Biochemist: The target is a toprim domain-containing protein from the Terrabacteria group.

Target sequence: SDKKVRRYSMPAQGFAVLGKLDEASRAFVVGGLADGSSVHQSTGECVIVVVGENNIPKIIAQLQAYHPAVEFISAPDNDEAGLHAAKGSGTRWVVPMQNGDDWNDVFCKFGPEQVHVQLNAIKGFVFNH

Starting minibinder: MKRITLEELERLFREHGGDPEAFRRFAEWARAAGATHFVFPLPFGDDEAFVIIKLEDDDGNPILEIYVATARSTKEDAEAFLEALR

Here is the predicted structure of the unmutated complex.
Amino acid sequence: SDKKVRRYSMPAQGFAVLGKLDEASRAFVVGGLADGSSVHQSTGECVIVVVGENNIPKIIAQLQAYHPAVEFISAPDNDEAGLHAAKGSGTRWVVPMQNGDDWNDVFCKFGPEQVHVQLNAIKGFVFNH
Amino acid sequence: MKRITLEELERLFREHGGDPEAFRRFAEWARAAGATHFVFPLPFGDDEAFVIIKLEDDDGNPILEIYVATARSTKEDAEAFLEALR
């Protein structure tokens, strides 16, 4: 019904770190471990895996406070929830080219080179006044 | 922060209605994918704590170290997490 089981999302405010954040110049922030694995394997870059795309802005804000030299780039799914999270983060962002894809979809359909290519289409460098 | 054993973590996890086997499989998959740390909140009495699982030491060797950082606010939780990442 309308009641969520709290244990279903125990790591909901958690995240995993793929690679080494303390020496990274940038890190991609994704909403699923499969997406994170696809990005990390394709690029070798540091990836932060957030549980649920709606937590991306909160986790970025926390990480920016203690890693000011790292640029965090929101890399959610290409869907309404993903774009909402990306725009709420105040960072540059990138989504897969095809509407409805996540990064694991890109990896499985086209392989790691295409993941890298599509990640280069970073958007949202809106200067906030 | 307090270091705890895996047995202590599994007991705390079960006390809060979690599925330790599902968590272990997720953590193992994260490690295989290259994760160095895994961080998540855990209820602790009337408070909330963060569990920080460090999967690699400074030299890149696989380890398993588990820390609990008890805090009253999101900022304290974030600070405890970042301290454990150093």
């Amino acid at each position: 019904s309308d009641k969520k089981v709290r244990r279903y999302s125990m790591p909901a405010q958690g995240f995993a770190v793929l690679g080494k954040l303390d020496e990274a110049s940038r890190a991609f922030v994704v909403g699923g471990l499969a997406d994170g694995s696809s990005v990390h394997q394709s690029t070798g870059e540091c990836v932060i895996v957030v549980v649920g795309e709606n937590n991306i802005p909160k986790i970025i804000a926390q990480l920016q406070a203690y890693h000011p030299a790292v640029e965090f780039i929101s890399a959610p799914d290409n869907d309404e929830a993903g774009l909402h999270a990306a725009k709420g983060s105040g960072t540059r962002w990138v989504v897969p080219m095809q509407n409805g894809d996540d990064w694991n979809d890109v990896f499985c359909k086209f392989g790691p080179e295409q993941v890298h290519v599509q990640l280069n289409a970073i958007k949202g460098f809106v200067f906030n006044h | 922060m307090k270091r705890i054993t895996l047995e202590e973590l599994e007991r705390l996890f079960r006390e809060h209605g979690g599925d330790p086997e599902a968590f272990r499989r997720f953590a193992e998959w994260a490690r295989a994918a290259g994760a160095t740390h895994f961080v998540f909140p855990l209820p602790f009495g009337d408070d909330e704590a963060f569990v920080i699982i460090k999967l690699e030491d400074d030299d890149g060797n696989p380890i398993l170290e588990i820390y609990v950082a008890t805090a009253r606010s999101t900022k304290e939780d974030a600070e405890a997490f970042l301290e454990a990442l150093r």

Structural biologist: All structures and binding effects here are model predictions, so experiments might show something different.

Biochemist: The first trial makes two replacements in the binder, Asp57Leu and Glu79Arg. How does it fare?

Structural biologist: It ranks far worse, so the starting design remains the reference, meaning the best design so far. Binder Glu79, in the third helix, rests against target Tyr66, while loop residue Asp57 has no lasting contact. The variant cannot be placed reliably on the target. Reversing the charge beside Tyr66 may be responsible, but so may making the loop more hydrophobic.

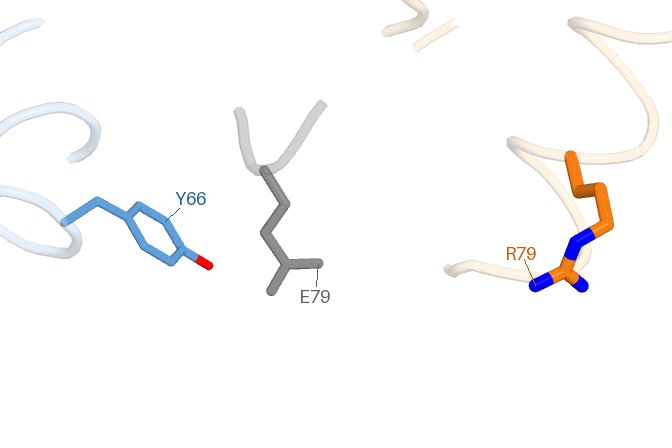
Glu79Arg is overlaid on the starting pose near target Tyr66, with the old side chain gray, the new one orange and the target blue. Only one of the repeated predictions is pictured each time, with dashes for its possible hydrogen bonds; some don't hold up in repeat predictions, and the text doesn't count them.

Biochemist: What about Trp29Glu with Asp77Ala?

Structural biologist: Predicted binding is greatly improved, and this becomes the reference. In the binder's second helix, Trp29 lies against target Leu33 and Ala34, whereas Glu29 only grazes Leu33. In the third helix, Ala77 meets target Tyr66, where the aspartate has no stable contact.

The binder also shifts: its Phe38 gains target Gly14, Phe81 gains target Leu63 and Leu85 gains target Leu21, while Leu82 leaves target Tyr66. Removing a bulky ring and a charge may let it settle differently, though neither replacement can be credited alone.

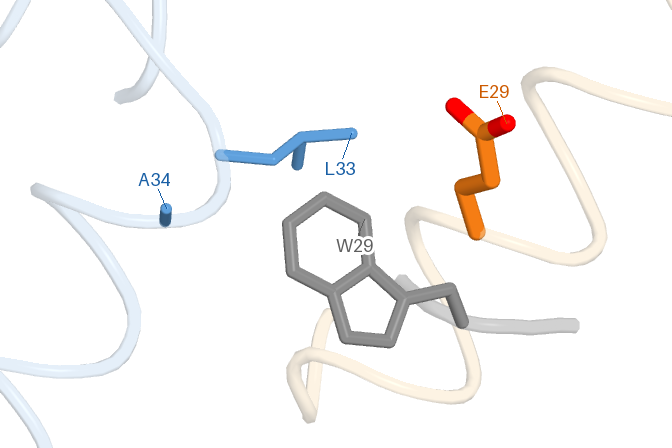
Trp29Glu is shown with target Leu33 and Ala34.

Biochemist: And Glu29Leu together with Ala30Phe?

Structural biologist: The pair is predicted to be roughly neutral and is not kept. Leu29 skims target Leu33 just as glutamate does. Phe30 turns alanine's slight contacts with target Ala16 and Leu33 into real packing and reaches Val51 too. However, binder Phe26 trades target Leu33 for Ala12, and binder Phe38 trades target Gly14 and Phe15 for Pro11, so gains and losses may cancel.

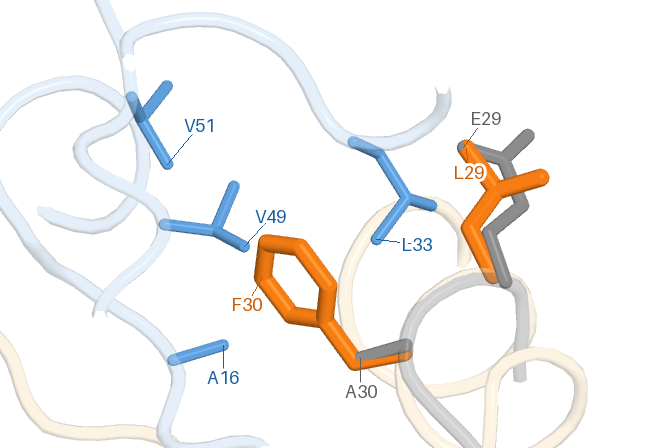
Ala30Phe and Glu29Leu appear with target Ala16, Leu33, Val49 and Val51.

Biochemist: How do Phe23Met and Asp58Glu compare with the reference?

Structural biologist: They rank better, and both carry forward. Met23, in the second helix, brushes target Pro11, where phenylalanine has no steady partner. Loop residue 58 gives up a faint contact with target Lys20, and binder Thr36 loses its packing against target Gly19. These small changes do not really explain the gain.

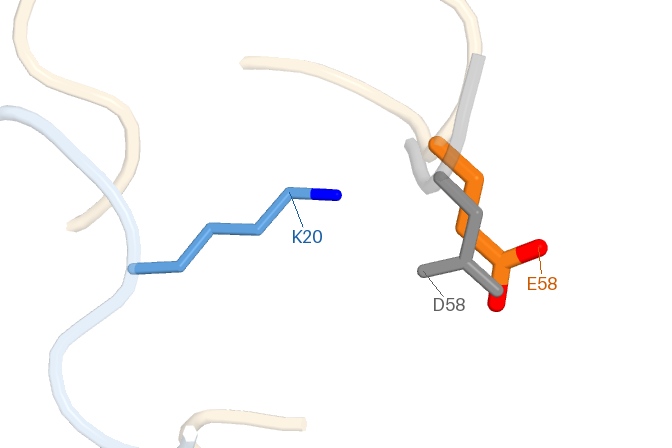
Asp58Glu is drawn with target Lys20.

Biochemist: What does His37Trp do alone?

Structural biologist: It is computed to be highly unfavorable. His37 sits in the binder's first strand, making a backbone hydrogen bond with target Val17 and packing against that residue. With tryptophan, no dependable binding arrangement emerges. The larger ring probably fits poorly where the two proteins' strands pair.

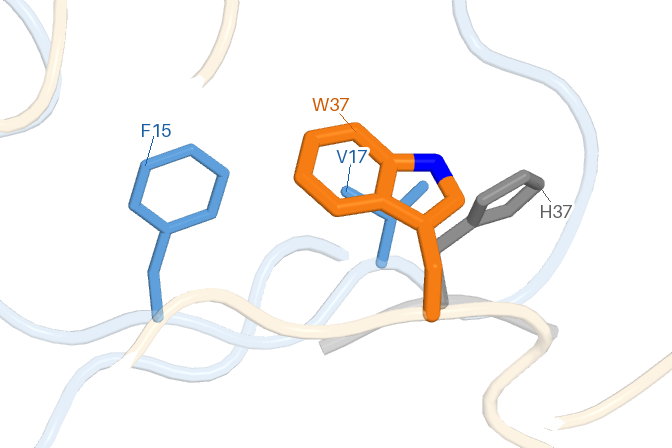
His37Trp is shown beside target Phe15 and Val17.

Biochemist: And His37Gln, combined with Ile4Leu?

Structural biologist: That also ranks far worse, so histidine stays. Gln37 keeps both the backbone bond and the packing with target Val17, and binder loop position 4 has no persistent contact with either side chain. The contacts leave this loss unexplained, and either replacement could be behind it.

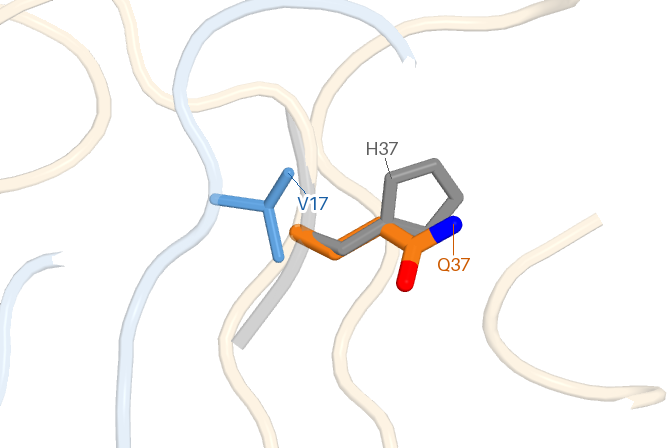
His37Gln appears with target Val17.

Biochemist: What happens with Gly34Phe and Val39Tyr?

Structural biologist: The calculation favors them, giving a new reference. Tyr39, in the first strand, preserves valine's backbone bond and packing with target Phe15. It also reaches target Gln62 and Tyr66 and forms a hydrogen bond to Gln62, as suits a long aromatic side chain with a polar tip. Elsewhere, binder Thr36 regains target Gly19, and binder Thr74 meets target Tyr66. Loop position 34 only grazes target Leu18 before and after, so the tyrosine seems the likelier contributor, although it is not tested alone.

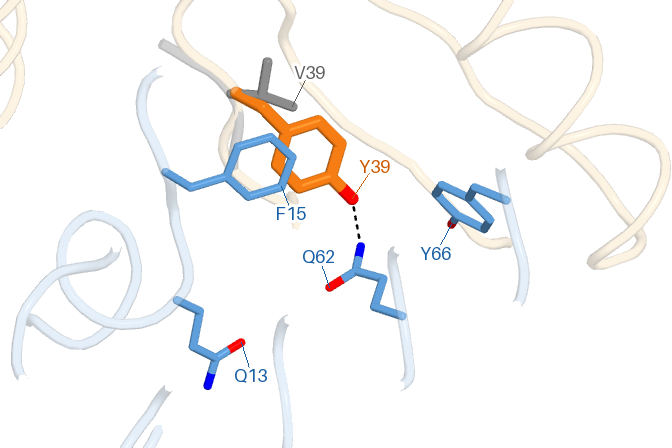
Val39Tyr is shown among target Gln13, Phe15, Gln62 and Tyr66.

Biochemist: How about Ala78Ile and Leu82Asn in the third helix?

Structural biologist: Predicted binding is sharply reduced, and both are dropped. In the reference, Ala78 sits against target Tyr66 and Leu82 against target His67. The variant has no well-defined placement. Branched isoleucine could crowd the tyrosine, or polar asparagine could fail to supply leucine's packing; both also suit a helix less well.

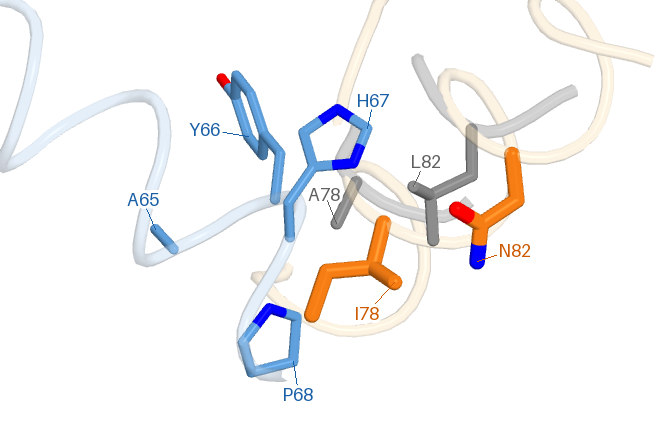
Ala78Ile and Leu82Asn are drawn with target Ala65, Tyr66, His67 and Pro68.

Biochemist: What is the effect of Phe81Tyr?

Structural biologist: It is predicted to be strongly deleterious. Binder Phe81 projects from the third helix into a cluster of target Phe15, Leu21, Leu63 and Tyr66. Adding just a hydroxyl leaves the complex uncertain, plausibly because this largely nonpolar site offers it neither room nor a good hydrogen-bond partner. Phenylalanine stays.

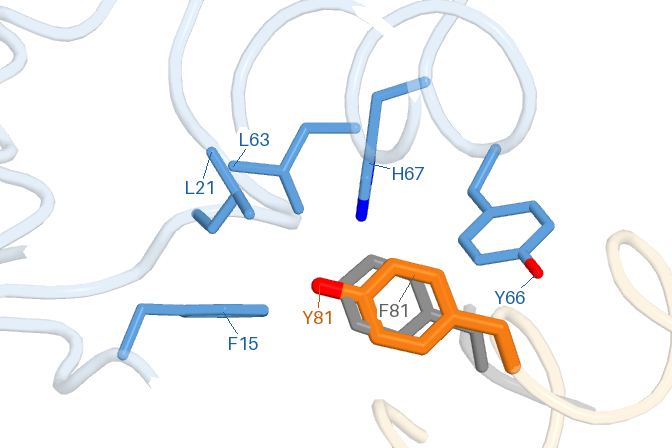
Phe81Tyr appears among target Phe15, Leu21, Leu63, Tyr66 and His67.

Biochemist: Where does Asp19Phe with Glu48Met rank?

Structural biologist: Far worse than the reference. Glu48, in the binder's second strand, forms a hydrogen bond to target Tyr66, and loop residue Asp19 lightly touches target Tyr8. No convincing complex is modelled for the variant. Methionine is a poor substitute for a hydrogen-bonding carboxylate, but the loop replacement could matter as much.

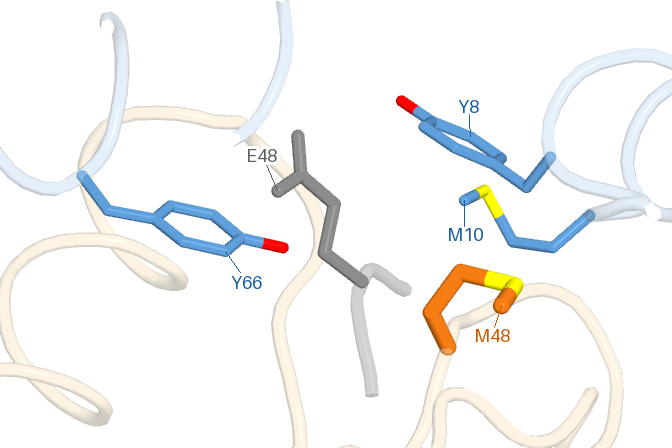
Glu48Met is shown with target Tyr8, Met10 and Tyr66.

Biochemist: And Asp19Asn with Pro41Ile?

Structural biologist: These are heavily disfavored by the calculation. Pro41, in the first strand, leans on target Gln13, and with both replacements the binder's position becomes unclear. Isoleucine removes proline's backbone constraint, while asparagine removes the charge near target Tyr8. The trial cannot separate those effects.

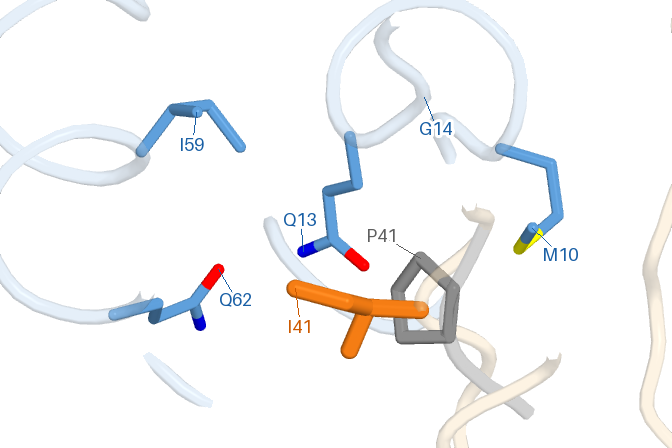
Pro41Ile is drawn with target Met10, Gln13, Gly14, Ile59 and Gln62.

Biochemist: What do Glu29Asp and Ala77Ile give?

Structural biologist: A large reduction in predicted binding. The reference has Glu29 at the edge of target Leu33 and Ala77 against target Tyr66; the variant finds no reliable seat. Isoleucine may be too bulky beside that ring, and aspartate may weaken the second helix.

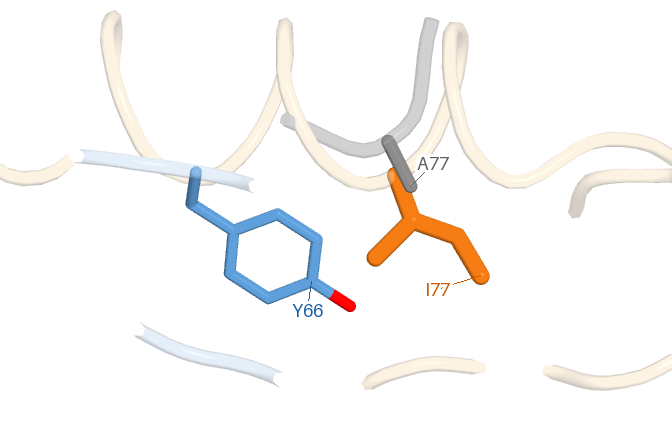
Ala77Ile appears beside target Tyr66.

Biochemist: How does Asp19Gly do by itself?

Structural biologist: It ranks far worse. Asp19 has only its glancing contact with target Tyr8, which hardly explains why the glycine variant cannot be positioned with confidence. Aspartate may help shape the binder's loop. Every variant replacing it fares badly, so the earlier losses cannot simply be assigned to Glu48Met or Pro41Ile.

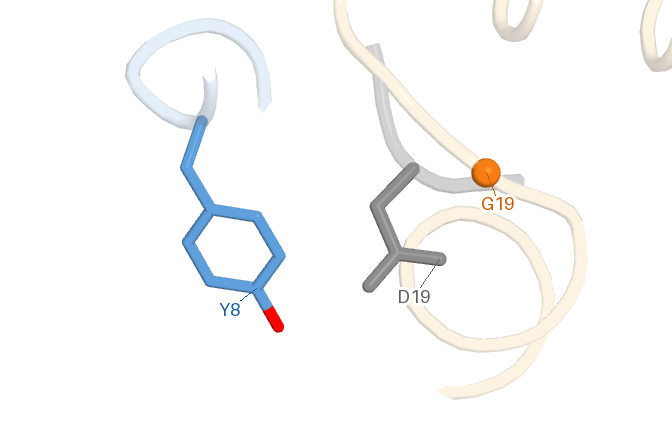
Asp19Gly is overlaid on the reference pose with target Tyr8.

Biochemist: What about Phe26Met?

Structural biologist: That is computed to be very unfavorable. From the second helix, Phe26 covers a hydrophobic patch of target Ala16, Leu33 and Val51. Methionine is nonpolar too, yet gives no trustworthy arrangement, suggesting that the ring's breadth and rigidity matter.

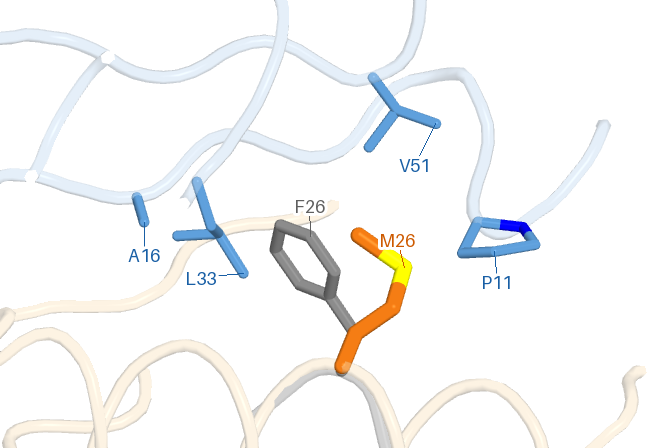
Phe26Met is shown with target Pro11, Ala16, Leu33 and Val51.

Biochemist: And Leu42Gln?

Structural biologist: The calculation strongly disfavors it. Leu42 lies in the loop after the binder's first strand and has no consistent target contact, yet glutamine leaves the docking unresolved. Direct contacts offer no explanation; perhaps leucine supports the binder's own structure.

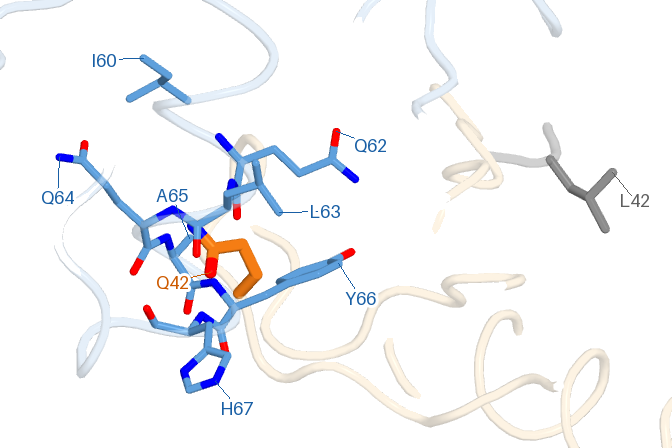
Leu42Gln is overlaid on the reference pose with target Ile60 and Gln62 through His67.

Biochemist: How does Phe38Val fare?

Structural biologist: It is predicted to be highly beneficial and becomes the reference. Phe38, in the first strand, presses against target Phe15 and Ala16, which valine only just reaches. Meanwhile, binder Ala22 gains target Pro11 and binder Phe26 gains target Phe15. Valine suits a strand, and its smaller size may let the second helix close in on the target. A residue can thus lose contact while the design as a whole improves.

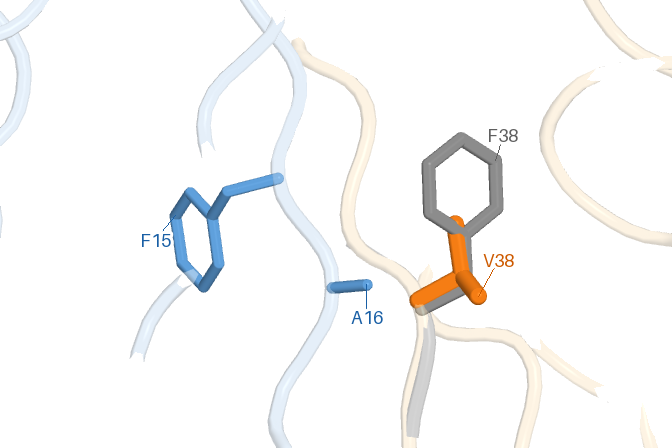
Phe38Val is drawn with target Phe15 and Ala16.

Biochemist: What comes of Ala33Trp with Leu85Met?

Structural biologist: Predicted binding is greatly reduced. Ala33, in the second helix, sits just within reach of target Leu18, Leu33 and Ser37, while Leu85, in the third, rests on target Leu21. The variant's placement is uncertain. Tryptophan may overfill the gap, although methionine could also fit less well than leucine.

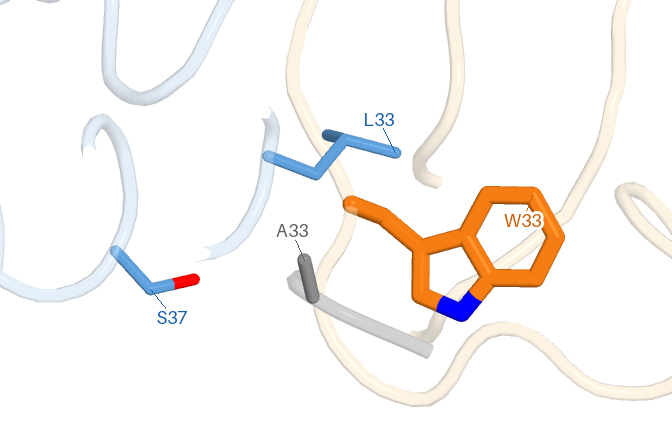
Ala33Trp is overlaid on the reference pose with target Leu33 and Ser37.

Biochemist: And Glu58Ile with Leu85Asn?

Structural biologist: This pair ranks worse and is not kept. In the current reference, Glu58 makes a backbone hydrogen bond to target Lys20, which isoleucine preserves. Asn85 still meets target Leu21, though an amide is a poorer match for that nonpolar side chain. Binder Tyr39 gains target Val17 but loses its packing with target Gln62 and Tyr66 and its hydrogen bond to Gln62, so part of the cost may be indirect.

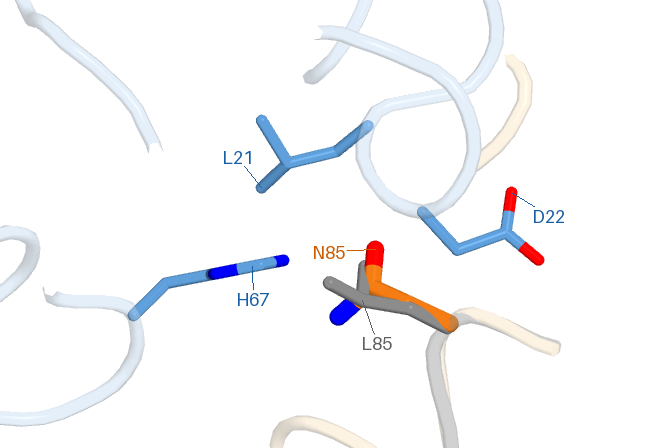
Leu85Asn appears with target Leu21, Asp22 and His67.

Biochemist: Which design is best overall?

Structural biologist: The one carrying Phe23Met, Trp29Glu, Gly34Phe, Phe38Val, Val39Tyr, Asp58Glu and Asp77Ala. It ranks far better than the start, and its interface is predicted with confidence.

Its sequence is: MKRITLEELERLFREHGGDPEAMRRFAEEARAAFATHVYFPLPFGDDEAFVIIKLEDEDGNPILEIYVATARSTKEAAEAFLEALR

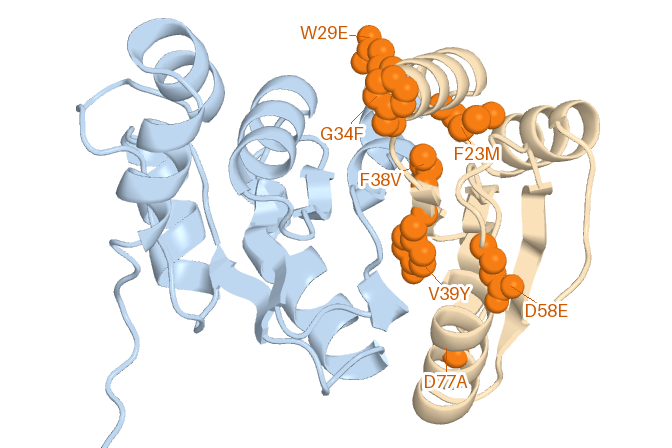
The whole final complex shows the target in pale blue and the binder in pale orange, with side chains that differ from the start as orange spheres.

Biochemist: So what does this target want from a binder?

Structural biologist: The predictions favor strand pairing flanked by fitted hydrophobic packing. Binder Thr36, His37 and Tyr39 bond to the backbone of target Val17 and Phe15. Along that strand, they favor histidine at 37, compact valine at 38 and probably tyrosine at 39, reaching target Gln62 and Tyr66. Phenylalanine is preferred at binder 26, over target Ala16, Leu33 and Val51, and at binder 81, among target Phe15, Leu21 and Leu63. Around target Tyr66, the best design has small alanines at 77 and 78 and a hydrogen bond from Glu48, with Leu85 on target Leu21 nearby, although the evidence for these comes from paired replacements.

The predictions argue against tryptophan at binder 37, methionine at 26, a hydroxyl at 81 and, less certainly, added bulk at 33, 77 or 78. They also favor keeping binder Asp19 and Leu42, despite how little either touches the target.